The target was a DUF2188 domain-containing protein from Rhodospirillaceae, with the sequence: MSRNSTNPIFWVSPHFDEWQVQTDGTDRPEALFDAKEDAVEWACRVAQHRSPGIVRVVDYHGNITSQFFFADMAGDQDRRPAA

The starting antibody Fv, numbered sequentially along each chain, was: VH: QVQLVQSGAEVKKPGSSVKVSCKASGGISEYLVISWVRQAPGQGLEWMGGIIFVFDEANYAQKFQGRVTITADESTSTAYMELSSLRSEDTAVYYCARGRRGGWKRNHFRIWGQGTMVTVSS VL: DIQMTQSPSTLSASVGDRVTITCRASQSISKYLAWYQQKPGKAPKLLIYKASTLQSGVPSRFSGSGSGTEFTLTISSLQPDDFATYYCQQYNSVPPTFGGGTKVEIK

Predicted structure:
């Protein structure tokens, strides 16, 4: 089992009076949402689509309050080696 | 900073098709949702449809169902809107626009392209 | 589809006037209403979202209020730059729909 792969992390965080979704370590455009639930739903949809991936929800202090893990085996594309 | 740049003005005959491009610049990802809104001369704004790039998922206003096709090329960050069977009442400025959200619901339009005038005349 | 009814369709005003534009939705849209300003030959510009939140860079003389089915845009003291057409737009439900516009003209 490899521990060296880097799963994309999608951060859901407060942004003033809104919520944002950002991909960890990139300058990709941010998505902003009026409600936390909408931000979480979007992040999870993206993480599922691009599985494997991690959604991390943080509070105003930067503490992770929820985490969702998306494996590449269920409801996703086949990862079998070429062959 | 995302910017939307559209293709140039078009003059078309009735019965033909037009394809307008909308290139998003300034960093684009799976969060990109582009809508198309048109405005006939002296008239109001009308949403035609849009596309979520990451899912290649288009959605259309019922009025345009069957005549409009919206596509995206994620590698070039470009959306396309093609309107077929053109009539004189399709003469309008066609805008692409983007909000802050990654989905269909609760999306207002913060960033607009410059608009593309399409004139349909015999 | 949610119908947006905007009034008045045209409004004549002088610099310094307080201007109020109303927008009514055919069913509740909560607070999910945006206001746009459009000048001839230009794309619409977002002024207000979530009924009352000013977009960055918009002068504080613009304000919005309302929830549910009735909303207002107010310009507290009209400036020469404010002569334009204003549109409301609901964004609670798909398809997003626009009001018919209010043209604010110099008296």
């Amino acid at each position: 089992m490899s521990r060296n792969s880097t799963n994309p992390i999608f951060w859901v965080s407060p942004h003033f009076d809104e919520w944002q979704v950002q991909t960890d370590g990139t300058d990709r455009p941010e998505a902003l949402f009026d409600a936390k639930e909408d931000a979480v739903e979007w992040a999870c949809r993206v993480a599922q689509h691009r599985s494997p991936g991690i959604v991390r929800v943080v509070d105003y202090h930067g503490n992770i309050t929820s985490q969702f893990f998306f494996a590449d085996m269920a409801g996703d594309q086949d990862r079998r080696p070429a062959a | 900073q995302v910017q939307l740049v559209q293709s140039g003005a078009e003059v078309k005959k009735p019965g033909s098709s037009v394809k307008v491009s909308c290139k998003a610049s300034g960093g684009i990802s799976e969060y990109l949702v582009i809508s198309w809104v048109r405005q006939a001369p002296g008239q109001g704004l009308e949403w035609m449809g849009g596309i979520i790039f990451v899912f290649d998922e288009a959605n259309y206003a019922q009025k345009f169902q069957g005549r409009v096709t919206i596509t995206a090329d994620e590698s070039t960050s470009t959306a396309y809107m093609e309107l077929s069977s053109l009539r004189s009442e399709d003469t309008a400025v066609y805008y692409c626009a983007r909000g802050r959200r990654g989905g269909w619901k609760r999306n207002h339009f913060r960033i607009w392209g410059q608009g593309t005038m399409v004139t349909v005349s015999s | 589809d949610i119908q947006m009814t905007q009034s008045p369709s045209t409004l004549s005003a002088s610099v310094g006037d307080r201007v109020t534009i109303t927008c009514r939705a055919s069913q509740s849209i909560s607070k999910y209403l945006a206001w746009y300003q459009q000048k001839p030959g230009k794309a619409p510009k977002l002024l207000i979202y979530k009924a009352s939140t000013l977009q960055s860079g918009v002068p504080s003389r613009f304000s919005g209020s309302g929830s549910g089915t009735e909303f207002t845009l107010t310009i507290s003291s009209l400036q020469p730059d404010d002569f334009a057409t204003y549109y409301c737009q609901q964004y609670n439900s798909v398809p997003p729909t626009f009001g018919g516009g209010t043209k604010v003209e110099i008296k």

Every structure and binding outcome described here was predicted by computation, and none was measured.

The first mutant carried leucine in place of heavy Arg100 and serine in place of heavy Arg101, both in CDR-H3. Arg100 had formed a salt bridge with target Glu18 and rested against target Leu32, while Arg101 had lain on target Phe33. Predicted binding was essentially unchanged, so the starting design remained the template, the best design so far and the basis for the next mutant. The serine kept the Phe33 contact, but the leucine lost the salt bridge and only grazed target Ala31 and Leu32.

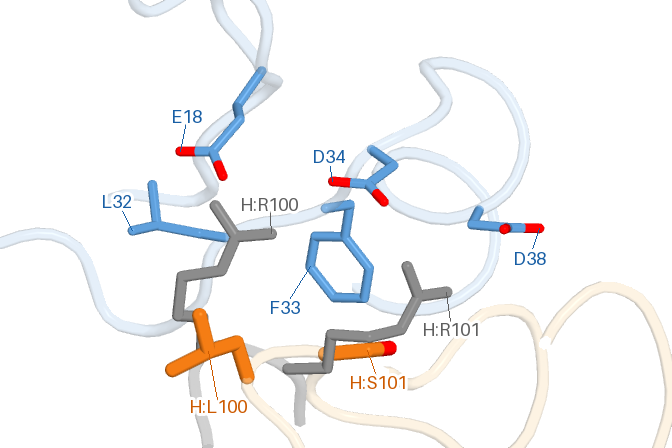
Leucine in place of heavy Arg100 and serine in place of heavy Arg101, with old side chains gray, new ones orange, and target Glu18, Leu32 and Phe33 blue. Only one of the repeated predictions is pictured each time, with dashes for its possible hydrogen bonds; some don't hold up in repeat predictions, and the text doesn't count them.

Serine in place of heavy Arg101, the neighbor of target Phe33, was then tried alone. It gave a predicted gain, and this mutant became the template. Ser101 still met Phe33, while in CDR-H1 heavy Ser29 and Tyr31 gained hydrogen bonds to the target's Glu30 backbone and Arg50, respectively, and heavy Glu30 lost its salt bridge to target Arg28. The smaller residue may have let the loops settle better, a benefit that the leucine at heavy position 100 had apparently canceled.

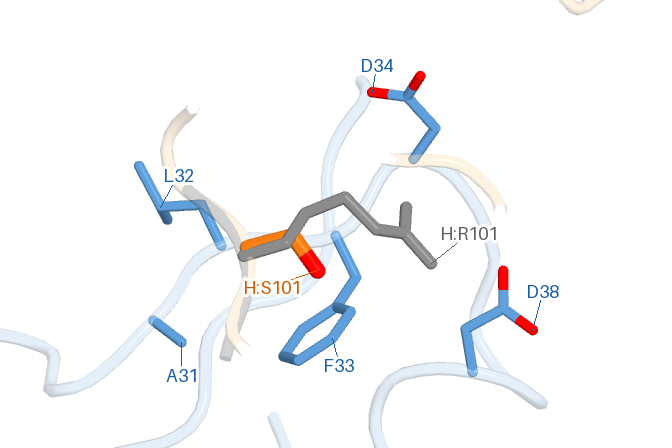
Serine in place of heavy Arg101, near target Leu32, Phe33 and Asp34.

The next mutant had phenylalanine in place of heavy Tyr31 and arginine in place of heavy Glu57. The tyrosine had nestled among target Glu30, Trp42, Val46 and Arg50, hydrogen bonding to the last, and the CDR-H2 glutamate had paired with target Arg45. The combination was computed to be unfavorable. No reliable bound structure emerged. Both the missing hydroxyl and a positive charge facing Arg45 were plausible causes, but their effects could not be separated.

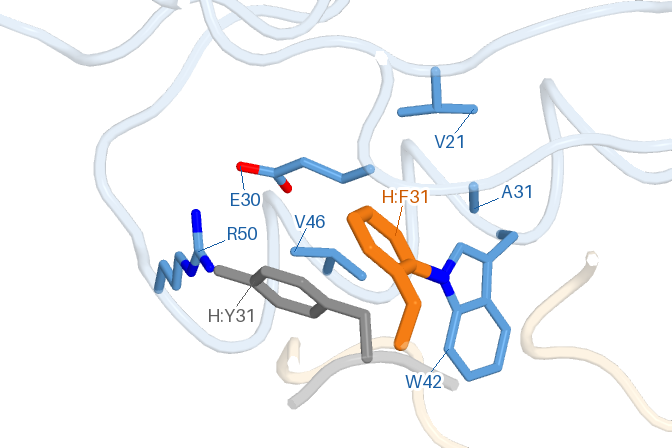
Phenylalanine in place of heavy Tyr31, with target Glu30, Trp42, Val46 and Arg50.

Asparagine in place of heavy Phe55 changed a CDR-H2 residue that had lain across Arg45, Val46 and His49 on the target's helix. This mutant was expected to be a much weaker binder. It could not be placed on the target with confidence; a small polar amide was probably a poor replacement for a broad nonpolar ring.

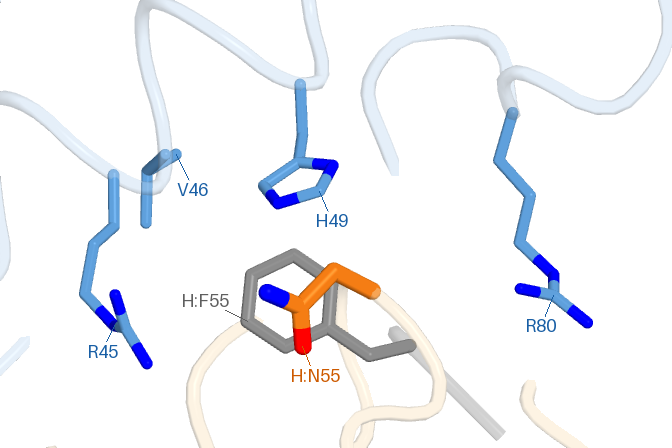
Asparagine in place of heavy Phe55, with target Arg45, Val46 and His49.

Aspartate in place of heavy Tyr31 came together with tryptophan in place of heavy Phe55. Between them, the old rings had covered target Glu30, Trp42, Arg45, Val46, His49 and Arg50. The result was a predicted loss. The aspartate touched only target Ala31, and the tryptophan kept Arg45 and His49 but not Val46. Uncovering the helix's nonpolar surface likely hurt, though neither substitution could be blamed alone.

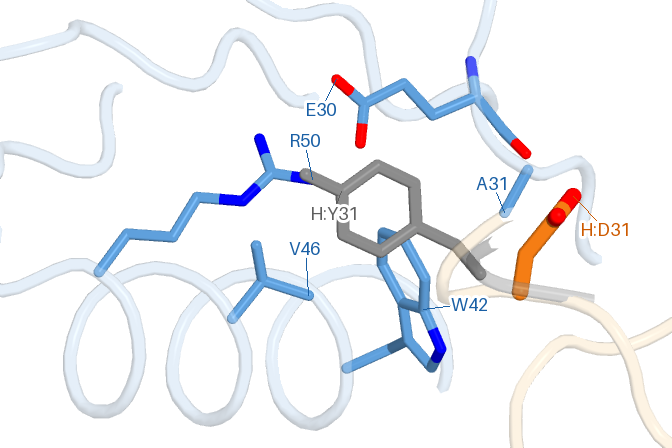
Aspartate in place of heavy Tyr31, with target Ala31, Trp42, Val46 and Arg50.

Another mutant combined serine in place of heavy Leu32, in CDR-H1, with arginine in place of heavy Gly103, in CDR-H3. The leucine had leaned on target Ala31, and the glycine had just brushed target Phe33 and Trp42. A weaker binder was expected. The arginine reached Phe33 and formed salt bridges with target Asp38 and Glu41, but the serine held no lasting contact, and light Lys50 lost its salt bridge to target Asp34. The new charge pairs seemingly did not repay what was given up.

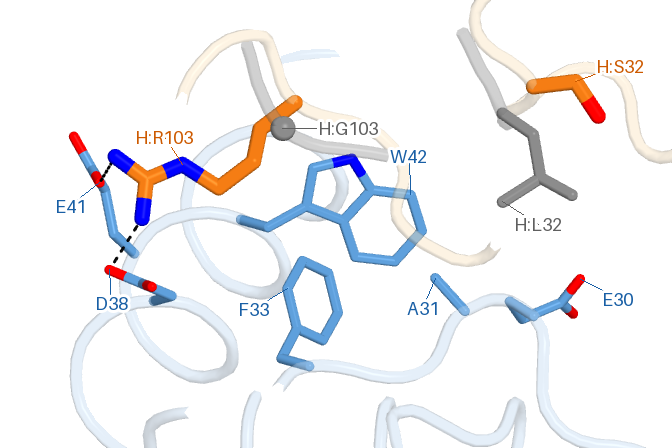
Serine in place of heavy Leu32 and arginine in place of heavy Gly103, with target Ala31, Phe33, Asp38 and Glu41.

Serine in place of heavy Arg106 altered a CDR-H3 residue that had formed salt bridges with target Glu37 and Asp38. The substitution was computed to be neutral and was not kept. The serine hydrogen bonded to target Asp34, and heavy Ser101 gained a bond to the target backbone as heavy Ser29 lost one. The new bonds may have offset the salt bridges, which are often worth little when exposed to water.

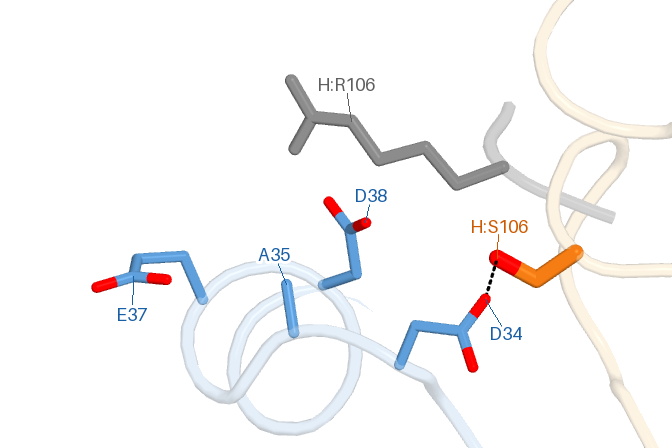
Serine in place of heavy Arg106, near target Asp34, Glu37 and Asp38.

Next came proline in place of heavy Val33, a CDR-H1 residue with no consistent target contact. This was computed to be favorable, and the proline joined Ser101 in the template. It made no consistent contact either, and heavy Ser29 lost its hydrogen bond to the target Glu30 backbone, so the contacts did not explain the gain. Proline restricts the backbone and might have steadied the loop.

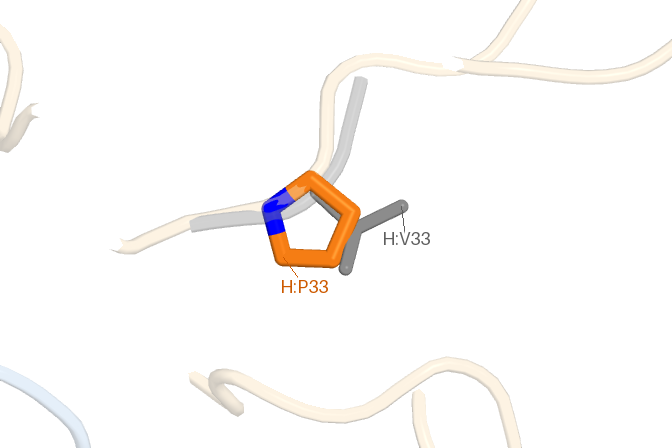
Proline in place of heavy Val33, with no target residue near enough to be shown.

Threonine in place of heavy Gly103 was paired with histidine in place of light Tyr32. The glycine had skimmed target Phe33 and Trp42, and the CDR-L1 tyrosine had rested on target Asp34. Neither gain nor loss was predicted, and the template stayed. The threonine settled against target Phe33 and Asp38, whereas the histidine scarcely reached Asp34, so opposing effects may have balanced.

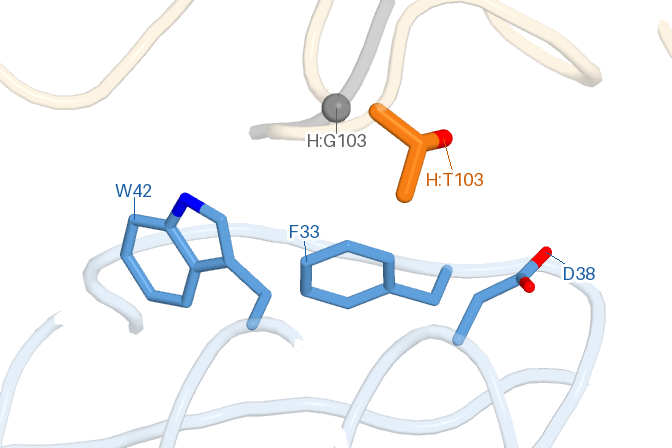
Threonine in place of heavy Gly103, with target Phe33, Asp38 and Trp42.

The following mutant had tryptophan in place of heavy Arg100. In the current template, the arginine paired with target Glu18, lay against target Leu32 and shared a backbone-to-backbone hydrogen bond with that leucine. A large loss was predicted. Tryptophan preserved both Leu32 interactions, which pointed to the missing salt bridge, and perhaps the ring's bulk, as the cause.

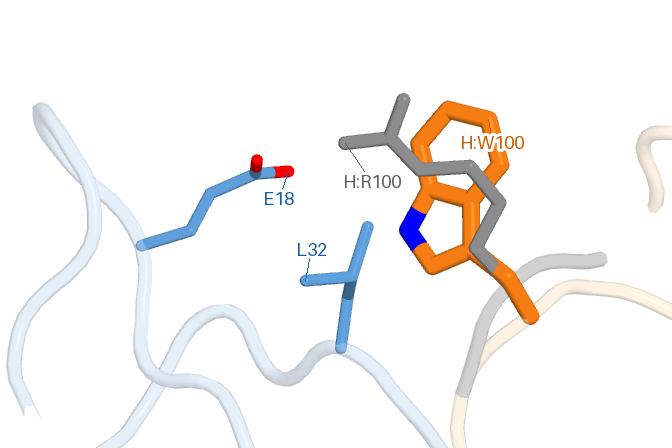
Tryptophan in place of heavy Arg100, beside target Glu18 and Leu32.

Phenylalanine in place of heavy Arg100 replaced the same partner of target Glu18 and Leu32. It was computed to be strongly unfavorable. The ring touched target Glu18, Leu32, Phe33 and Asp34, and heavy Lys105 gained a salt bridge to target Glu41, while light Tyr32 left Asp34. Wider contact probably could not compensate for setting an uncharged ring beside acidic side chains.

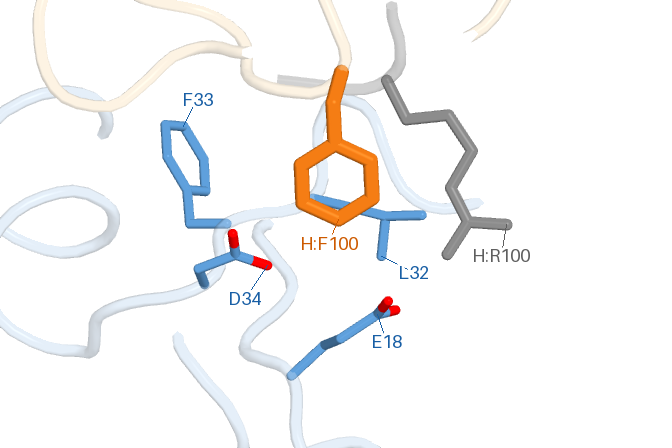
Phenylalanine in place of heavy Arg100, with target Glu18, Leu32, Phe33 and Asp34.

Valine in place of heavy Arg100 put a short, branched side chain where the arginine had met target Glu18 and Leu32. The mutant was expected to be a weaker binder. Again the Leu32 interactions survived without the salt bridge. Together with the earlier leucine, these variants suggested that losing the charge was costly and that an aromatic ring added to the cost.

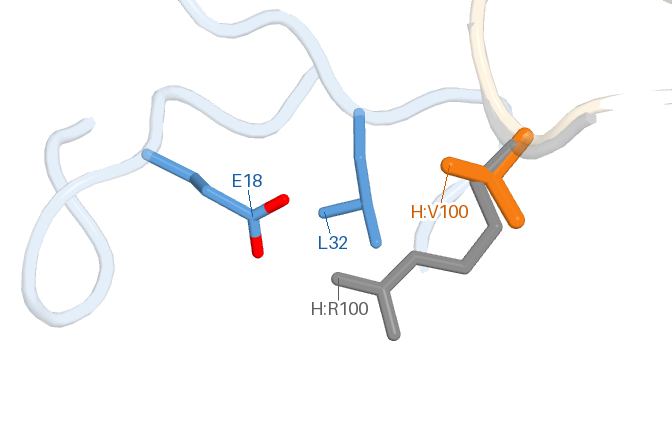
Valine in place of heavy Arg100, beside target Glu18 and Leu32.

Aspartate in place of heavy Gly102 added a side chain to a CDR-H3 residue whose backbone had hydrogen bonded to target Trp42. The predicted loss was large. The model gave no dependable binding arrangement, but crowding, or repulsion from target Asp34 and Asp38, could have been responsible.

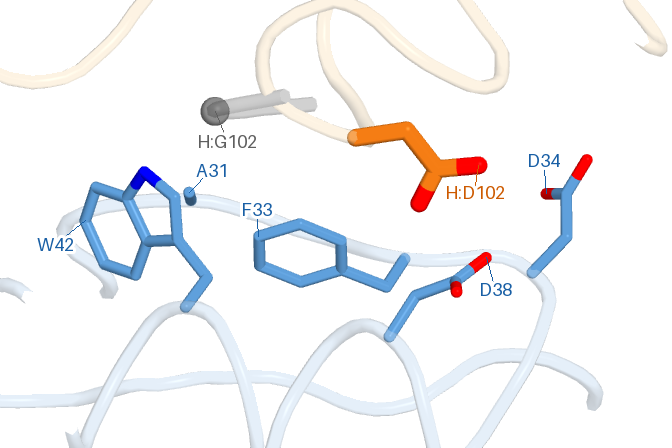
Aspartate in place of heavy Gly102, overlaid on the template's pose, with target Phe33, Asp34, Asp38 and Trp42.

Proline in place of heavy Phe53 changed a CDR-H2 residue that had no persistent contact with the target. Binding was expected to be about the same, and the substitution was not carried forward. The proline also stayed off the target, while contacts shifted elsewhere: heavy Val54 met target His49 and light Lys50 paired with target Glu18, but CDR-H1 lost contacts with target Glu30, Ala31 and Arg50. These shifts may have evened out.

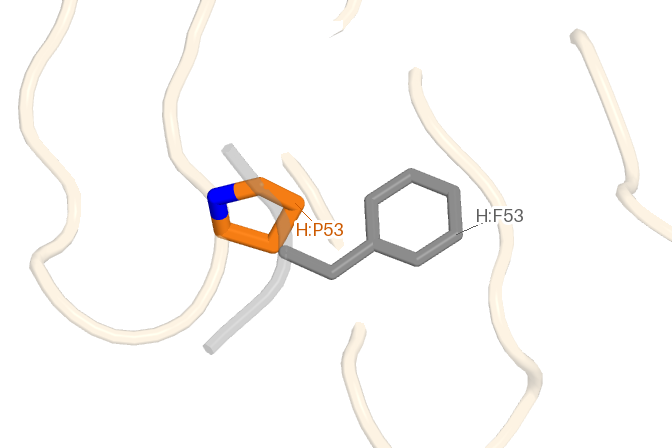
Proline in place of heavy Phe53, with no target residue close enough to appear.

Alanine in place of heavy Gly102 added only a methyl group where the backbone had bonded to target Trp42. This mutant was expected to be a far weaker binder. The alanine pressed on target Phe33 and Trp42, the hydrogen bond disappeared, and CDR-H1 lost contacts as well. The loop apparently needed glycine to approach the target closely, which would also account for the aspartate result.

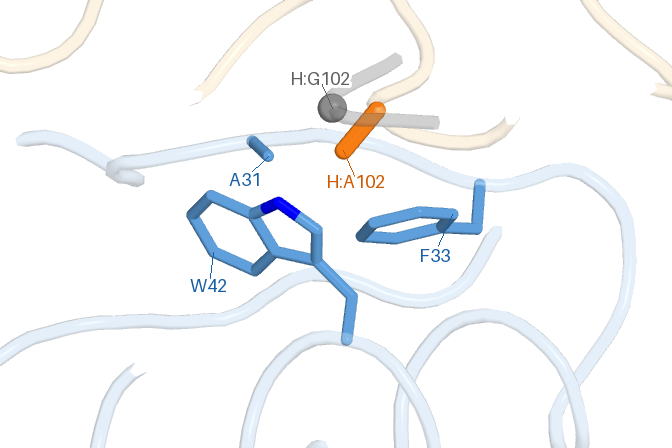
Alanine in place of heavy Gly102, with target Ala31, Phe33 and Trp42.

Alanine was also tried in place of heavy Phe55, the ring lying over target Arg45, Val46 and His49. The substitution was computed to be highly unfavorable. Alanine maintained no contact with the target, suggesting, as asparagine had, that this position needed a large side chain to cover the helix.

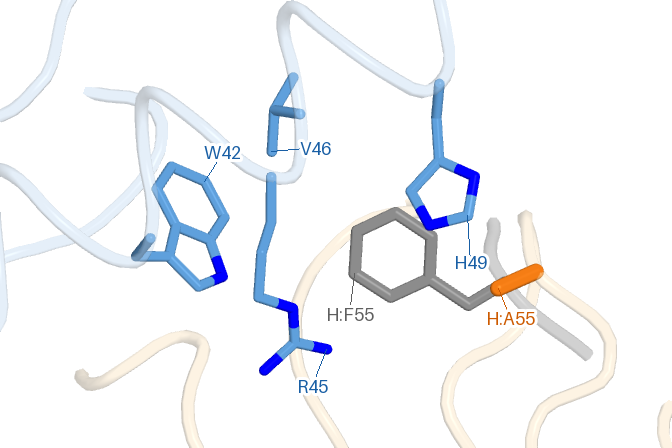
Alanine in place of heavy Phe55, with target Trp42, Arg45, Val46 and His49.

Leucine in place of heavy Phe55 was combined with valine in place of heavy Gly102. The former residues had supplied, respectively, the contact with target Arg45, Val46 and His49 and the backbone bond to target Trp42. A large predicted loss followed, with no trustworthy model of the complex. Given the alanine result at heavy position 102, valine alone might have caused it, leaving the leucine's effect unknown.

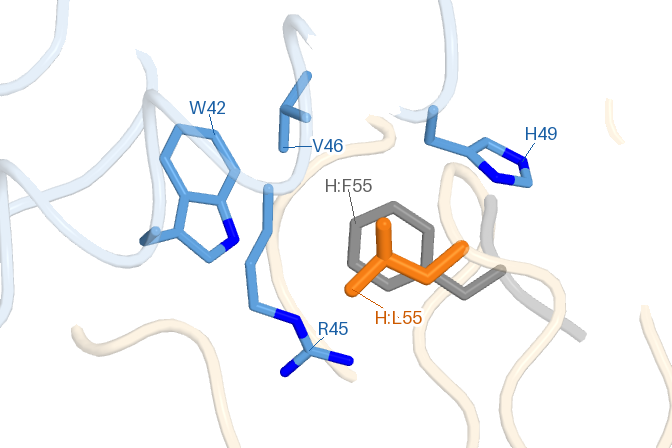
Leucine in place of heavy Phe55, with target Trp42, Arg45, Val46 and His49.

The next mutant carried tryptophan in place of heavy Gly103 and leucine in place of heavy Trp104. The glycine had only grazed target Phe33 and Trp42, and the old tryptophan had made no stable target contact. The pair brought a large predicted gain and entered the template. Heavy Trp103 fitted against target Phe33, Asp38, Glu41, Trp42 and Arg45 and hydrogen bonded to the Asp38 backbone, while heavy Leu104 stayed clear. Elsewhere, heavy Phe55 reached Trp42, and heavy Ser29 and light Tyr32 gained hydrogen bonds to target Glu30 and Asp34, respectively. The new ring plausibly filled space between strand and helix, although neither substitution was tested alone.

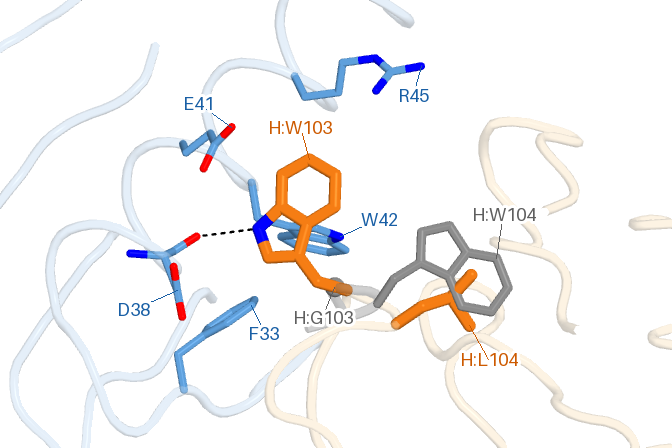
Tryptophan in place of heavy Gly103 and leucine in place of heavy Trp104, with target Phe33, Asp38, Glu41, Trp42 and Arg45.

That mutant was the best design overall and was expected to be a much stronger binder than the starting antibody. It carried heavy Pro33, Ser101, Trp103 and Leu104, with the light chain unchanged: VH: QVQLVQSGAEVKKPGSSVKVSCKASGGISEYLPISWVRQAPGQGLEWMGGIIFVFDEANYAQKFQGRVTITADESTSTAYMELSSLRSEDTAVYYCARGRSGWLKRNHFRIWGQGTMVTVSS VL: DIQMTQSPSTLSASVGDRVTITCRASQSISKYLAWYQQKPGKAPKLLIYKASTLQSGVPSRFSGSGSGTEFTLTISSLQPDDFATYYCQQYNSVPPTFGGGTKVEIK

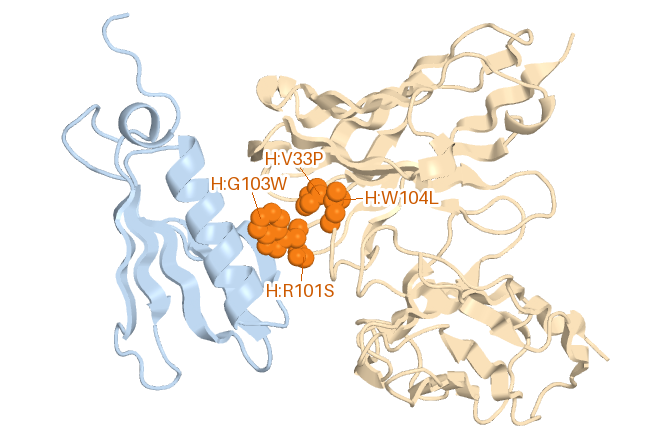
The whole final complex, with the target pale blue, the binder pale orange and the side chains that differ from the start as orange spheres.

Overall, the predictions favored a binder that covered the target's helix and neighboring strand with aromatic rings: heavy Tyr31 against target Trp42, Val46 and Arg50, heavy Phe55 over target Arg45, Val46 and His49, and heavy Trp103, introduced together with Leu104, between target Phe33 and the helix. In CDR-H3 they also favored arginine at position 100 to pair with target Glu18, a small serine at 101, and glycine at 102 to bring the backbone up to target Trp42. Proline was preferred at heavy position 33, possibly for loop shape.

Around this core, the favored design matched charges. Heavy Lys105 and Arg106 and light Lys31 and Lys50 faced the target's acidic residues, while heavy Glu57 and Glu74 faced target Arg45 and Arg50. Not every pair was essential, since heavy Arg106 could give way to serine with little predicted effect. The predictions argued against any side chain at heavy position 102, small residues at heavy position 55, and nonpolar residues, especially aromatic ones, at heavy position 100. Replacing heavy Tyr31, Leu32 or Glu57 also looked unfavorable, though each was changed only alongside another substitution.